Minibinder variants against a plant GDSL esterase/lipase

A tryptophan on a helix marked this site, lying near a β-strand that offered both backbone hydrogen bonds and a phenylalanine ring. The target was a GDSL esterase/lipase from flowering plants (Mesangiospermae), possibly a single domain of the protein. All structures and binding outcomes described here were predicted by computer, and none was measured.

Target sequence: MRPKIYLFGDSITEFSFDEGGWGASLANHFNRTVDVVLRGYGGYNTRWALQVLEKVFPRVEGGGEPLAVTVFFGANDACLPDRYAAFQHVPLHEYKHNLHSIVSFLKVSLVT

Starting 64-residue minibinder: MLKVKFELYFPSGGVVEPEIELSDEVLEGNTPEYPFVFIFITKDSIQIVYISKEGWTIETIDDN

Folding the sequences together gives this model.
């Protein structure tokens, strides 16, 4: 069984397997040694990421430990609050807090 | 449009170099006060890449 790298993020991650995308490049680099698993969610900010975190990364007793996880959010969180997409905005302090929460959760999953 | 290419290191010594494209629309929210954060988590370390219009910096937190 190959070790796995999970790519957790928003649309930049979701579409990273398009031609020339950074996820596709990683998968090609590791095509026989590591599986690259796409977990990109278009339009997501860190608030929504926290809501799905346990579903995307279930804590399974004796389950396989991921080799690594990338976390990339911010494009939607930083969306200016006076724009059409203002509903995505997350204040900077909360963005930092949410990232810390996501990392803390994932770090436990990687450390047994 | 901004292309950001940075190096990420595995505990075993392996290296990967993602190159990420950020559109001008996405970068409108990217200010000096609100950098985008890319995080690479392994069993031994956390590598945090702070991305701004001027480039990127990286911080590594080793597992103690």
């Amino acid at each position: 069984m190959r070790p796995k790298i999970y790519l957790f993020g928003d649309s930049i991650t979701e579409f990273s397997f398009d031609e020339g995308g950074w996820g596709a490049s990683l998968a090609n680099h590791f095509n026989r040694t590591v599986d690259v698993v796409l977990r990109g969610y278009g339009g997501y900010n860190t608030r929504w990421a926290l809501q799905v975190l346990e579903k995307v990364f279930p804590r399974v007793e004796g389950g396989g430990e991921p080799l690594a996880v990338t976390v990339f959010f911010g494009a939607n969180d930083a969306c200016l609050p006076d724009r059409y997409a203002a509903f995505q905005h997350v204040p900077l302090h909360e963005y930092k807090h949410n990232l810390h929460s996501i990392v803390s959760f994932l770090k436990v999953s990687l450390v047994t | 449009m901004l292309k950001v290419k940075f190096e990420l290191y595995f505990p075993s010594g392996g290296v990967v170099e993602p190159e990420i494209e950020l559109s001008d629309e996405v970068l409108e929210g990217n200010t000096p006060e609100y950098p985008f954060v890319f995080i690479f988590i392994t069993k031994d370390s956390i590598q945090i890449v702070y991305i701004s219009k001027e480039g990127w910096t990286i911080e590594t937190i080793d597992d103690n």

In the starting model, the binder strand from F36 to I41 ran alongside the target strand, pairing with the backbone of target V69 and V71. Binder F10, V16 and I20 covered a patch that included target W22, L26 and F30. Each design was made from the best design so far and compared with it. All changes were in the binder.

The first design combined E33F and I51W. Loop residue E33 had only grazed target L92, while I51, on a strand, had rested against target F72. The pair was predicted to be very harmful and was dropped. F33 still only grazed L92, W51 found no lasting contact, and binder E28 lost its salt bridge to target R83. Tryptophan may have been too large for the space beside F72, though the changes were not tested separately.

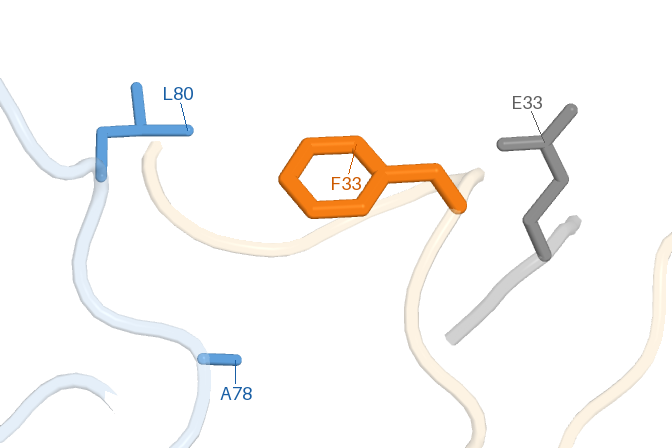
E33F with target A78 and L80, showing the old side chain in gray, the new one in orange and target residues in blue. Each close-up shows one of several predicted models, with close polar atoms joined by dashes; the description keeps to bonds found in a majority of the models.

I46E put an acid at a strand position that had leaned on target K107. It was computed to be neutral and was not kept. E46 formed a salt bridge with K107 and touched target V103, while binder V26 lost contact with target A75. The new ion pair may only have repaid the cost of drawing the charges out of water.

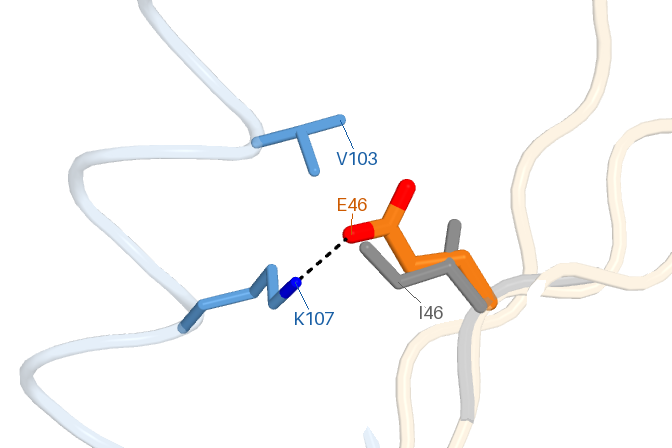
I46E with target V103 and K107.

G14D and V26E came together. Strand residue G14 had made no consistent contact, and V26, in the binder's helix, had touched target A75. This design was expected to enhance affinity, and both changes were carried forward. D14 brushed target H29 and F30, while E26 and binder L22 settled against target I12. The backbones of binder P35 and V37 gained hydrogen bonds to target Y95 and F73, respectively. Longer strand pairing could explain the gain, but neither change could be credited alone.

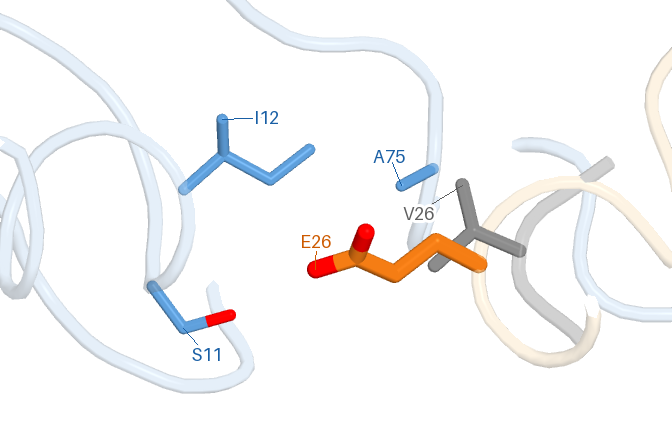
V26E with target S11, I12 and A75.

Y34F removed the hydroxyl from a loop tyrosine that had hydrogen-bonded to the backbone of target D77 and V90 and nestled among target D77, A78, L92 and Y95. The design came out level in the prediction, and Y34 stayed. Phenylalanine kept the packing without those hydrogen bonds, which suggested that they added little net stability.

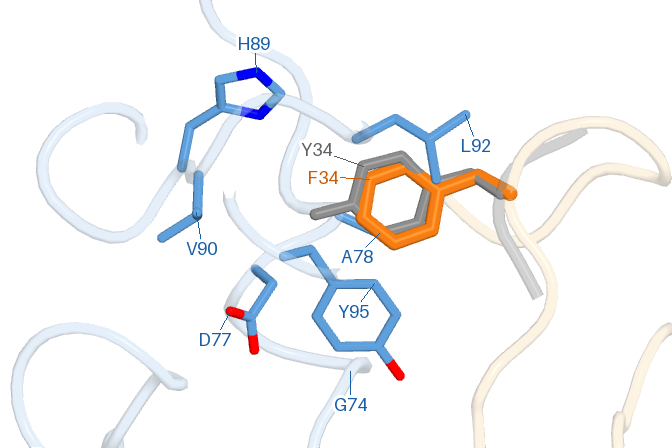
Y34F with target G74, D77, A78, H89, V90, L92 and Y95.

F40I replaced a ring on the pairing strand that had lain over target A68 and T70. The change was predicted to be harmless but was not adopted. Isoleucine covered the same residues, so these small target side chains apparently did not need an aromatic partner.

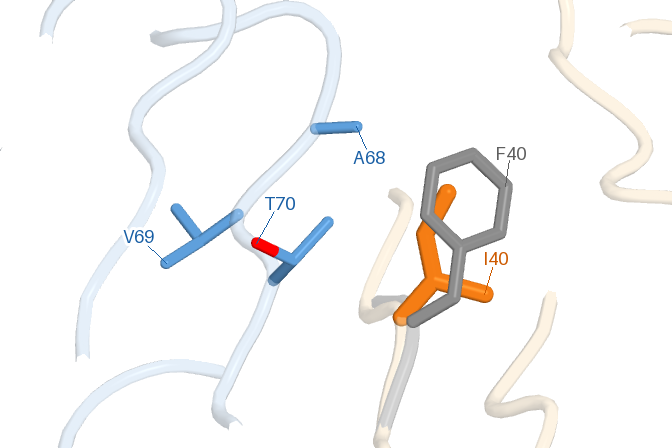
F40I with target A68, V69 and T70.

F36M changed the start of that strand, where phenylalanine had sat against target G74 and A75. It was computed to be favorable, and this became the best design so far. M36 kept A75 and reached target I12 and F72, while binder N30 gained a hydrogen bond to the backbone of G74. The flexible methionine probably followed this hydrophobic surface more closely than a rigid ring could.

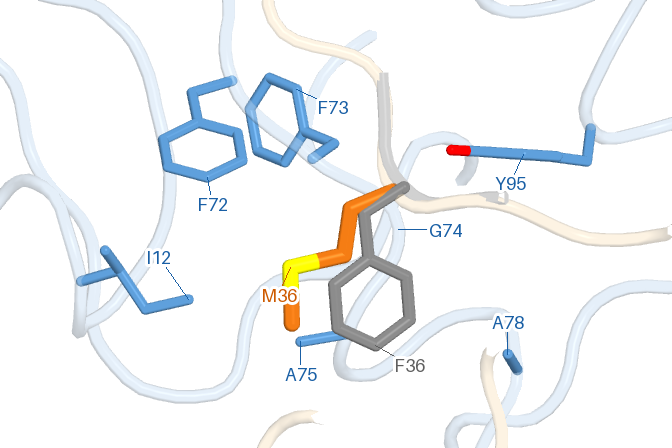
F36M with target I12, F72, F73, G74, A75, A78 and Y95.

D63L replaced an aspartate near the binder's C-terminus that had formed a salt bridge with target K107. The design came out ahead in the prediction, and L63 was carried forward. Leucine made only glancing contact with K107, so the contacts did not explain the gain. They did suggest that the salt bridge had been dispensable.

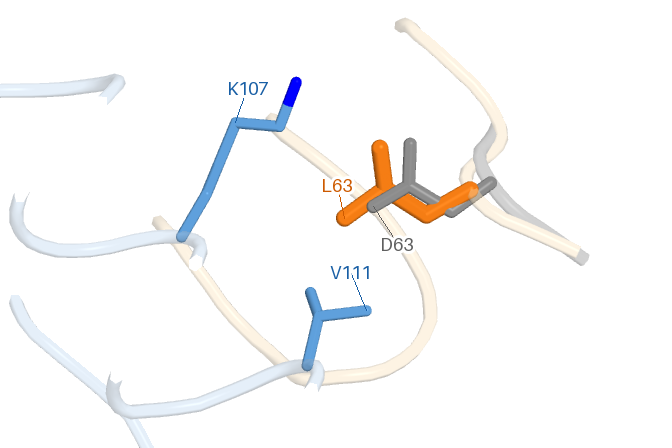
D63L with target K107 and V111.

E26Q removed the charge from the helix residue that lay against target I12. Predicted affinity was essentially unchanged, and E26 remained. Glutamine only skimmed target I12 and A75, implying that neither the charge nor close packing at this position mattered much.

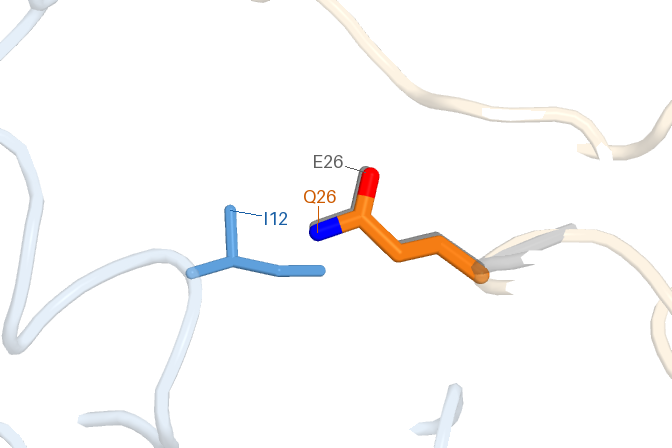
E26Q with target I12.

V15S put a small polar side chain on a strand where valine had been just within reach of target H29. It was computed to make no real difference and was set aside. Serine touched H29 just as lightly, as might be expected at the rim of an interface.

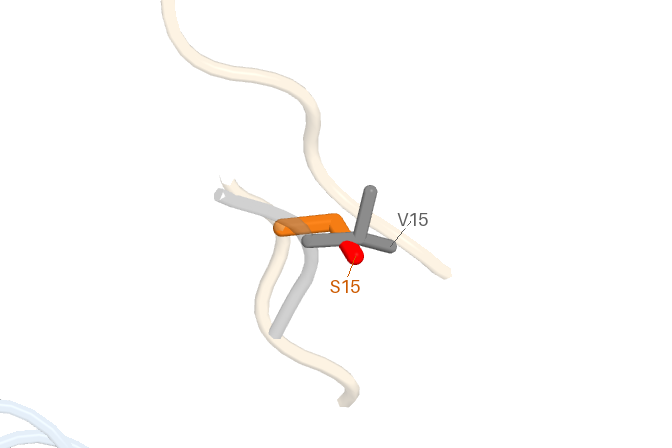
V15S, with no target residue near enough to be drawn.

E26K and Y34R introduced positive charges together. E26 had touched target I12, and Y34 had bonded to the backbone of target D77 and V90 while contacting A78, L92 and Y95. The design came out about even in the prediction, and neither change was kept. K26 stayed against I12 and hydrogen-bonded to target S11. R34 preserved the bonds to the target backbone, but both it and binder V37 lost hold of Y95. Gains and losses may have cancelled, or both positions may simply have been tolerant.

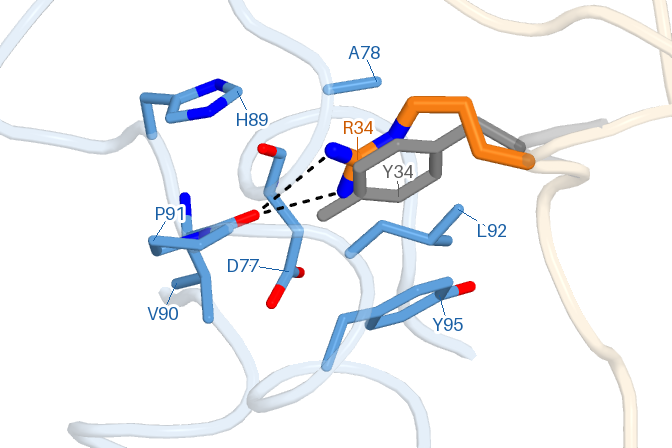
Y34R with target D77, A78, H89, V90, P91, L92 and Y95.

E26M exchanged the glutamate beside target I12 for a hydrophobic side chain. It was predicted to be neither helpful nor harmful, so E26 stayed. Methionine made only faint contact with target I12 and A75, and probably buried too little surface to benefit from being nonpolar.

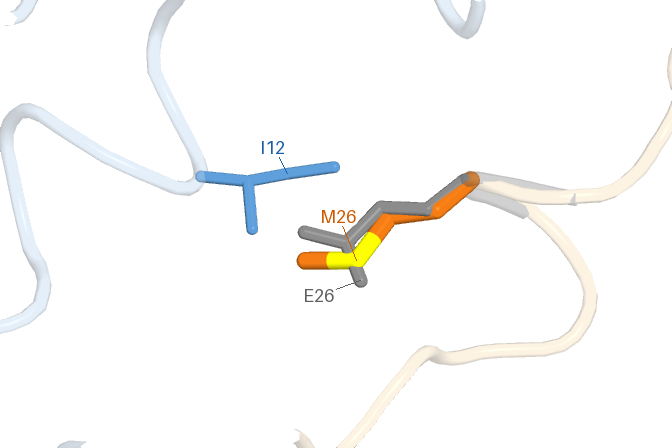
E26M with target I12.

E19N shortened and neutralized a strand residue at the fringe of target W22. The change was expected to leave affinity about where it was and was not retained. Asparagine remained equally marginal to W22, which suggested that this position contributed little to covering the ring.

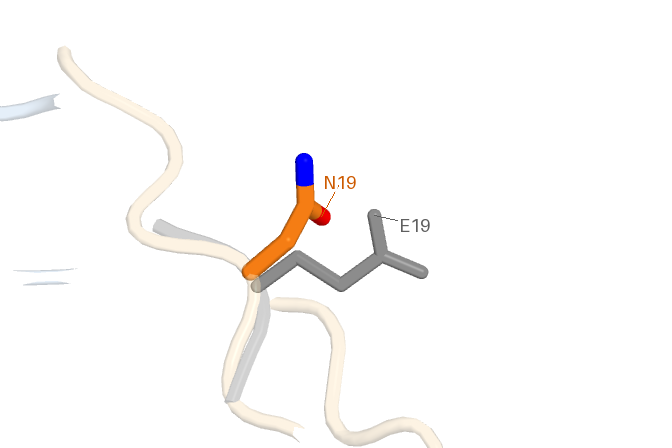
E19N, with no target residue close enough to appear.

Y34N and F40L replaced two aromatic residues at once. Y34 had contacted target D77, A78, V90, L92 and Y95, and F40 had covered target A68 and T70. The pair was computed to be neutral, leaving the best design so far in place. N34 held only L92, and L40 sat loosely over target A68, V69 and T70. Binder F10 traded target L67 for L26 and A68, which may have compensated, although the earlier variants also suggested that neither ring was essential.

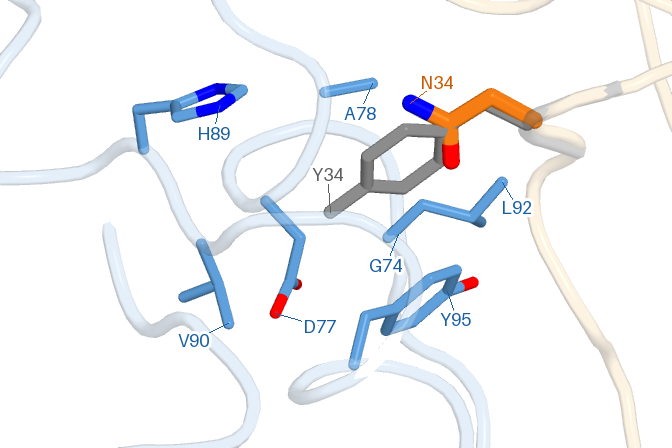
Y34N with target G74, D77, A78, H89, V90, L92 and Y95.

P11A was paired with F40K. Loop residue P11 had lightly touched target L67, and F40 had rested on target A68 and T70. The combination was predicted to be harmless but was not taken forward. A11 had no persistent contact, K40 kept T70, and binder F10 and T42 took up A68. The tolerance for lysine suggested that position 40 was open enough to leave a charge in water.

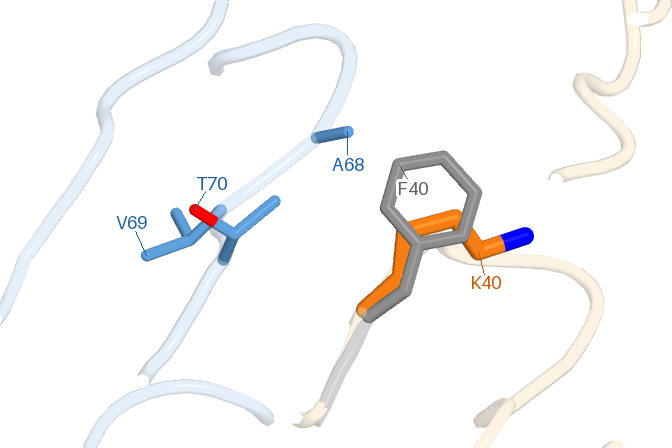
F40K with target A68, V69 and T70.

I41M and T42F altered the end of the pairing strand. I41 had bonded to the backbone of target V69 and fitted against the helix residues V103, L106 and L110, while T42 had grazed target L67, A68 and L110. The design was expected to reduce affinity and was discarded. M41 kept those contacts and added target K107, and F42 pressed against L67 and A68. However, binder I46 lost K107 and binder F10 lost L67. The new side chains may have displaced their neighbors, though neither could be blamed alone.

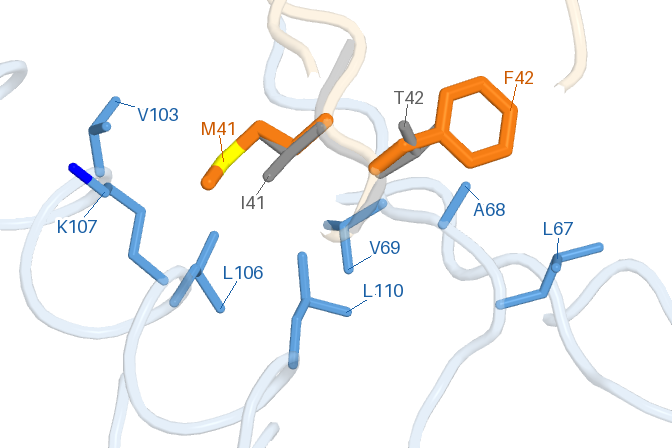
I41M and T42F with target L67, A68, V69, V103, L106, K107 and L110.

I51L came with L63Q. I51 had lain against target F72, and L63 had only brushed target K107. This design came out behind in the prediction and was not kept. Both new residues made the same contacts as the old, leaving the loss unexplained. A β-branched isoleucine may have suited the strand at 51, or a nonpolar residue may have been preferable at 63.

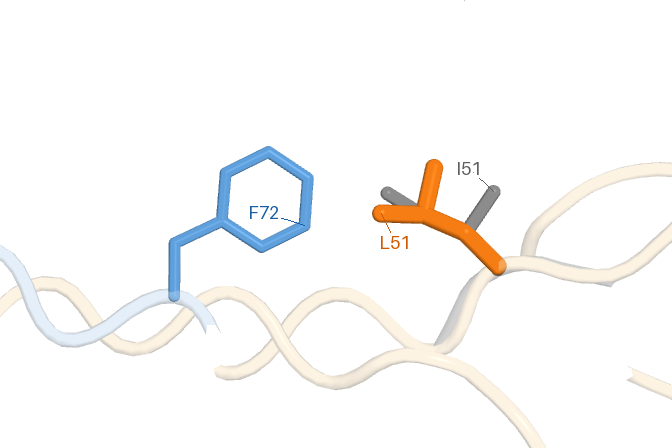
I51L with target F72.

F38D placed an aspartate in the middle of the pairing strand, where phenylalanine had spanned target W22, T70 and F72. It was computed to be strongly unfavorable and was rejected. D38 retained only F72, binder E26 lost target I12, and binder P18 came into contact with W22. Removing the ring probably left a gap and put an unpaired charge in a hydrophobic cluster.

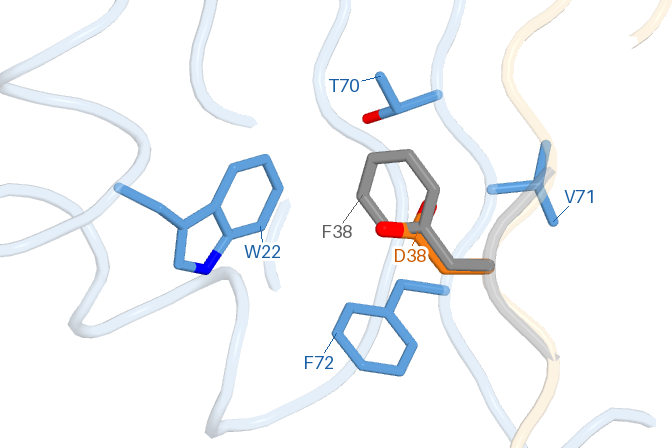
F38D with target W22, T70, V71 and F72.

The best design overall carried G14D, V26E, F36M and D63L. It came out far ahead of the start in the prediction, and its interface was modelled with confidence.

Final sequence: MLKVKFELYFPSGDVVEPEIELSDEELEGNTPEYPMVFIFITKDSIQIVYISKEGWTIETIDLN

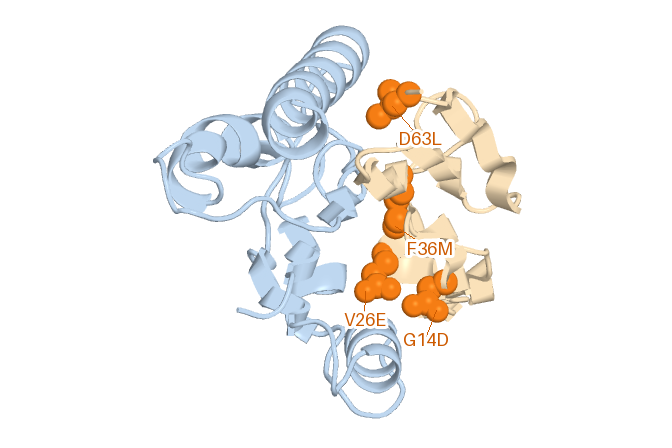
The whole final complex, with the target in pale blue, the binder in pale orange and side chains that differ from the start as orange spheres.

The predictions favored a binder that extended the target's sheet, with binder V37, I39 and I41 pairing with the backbone of target F73, V71 and V69. They also favored well-fitted hydrophobic side chains around target I12, W22 and F72. The clearest cases were binder phenylalanine over aspartate at 38 and methionine over phenylalanine at 36. Isoleucine at binder positions 41 and 51 and threonine at 42 were the safer choices, though that evidence came from paired changes, as did the support for D14 with E26. Leucine was preferred to aspartate at 63.

Binder positions 15, 19, 26, 34 and 40 accepted the alternatives tried, and salt bridges to target K107 brought no predicted advantage. The predictions argued against burying a charge beside target W22 and F72 and, less certainly, against adding bulk at binder position 51 or at the end of the pairing strand.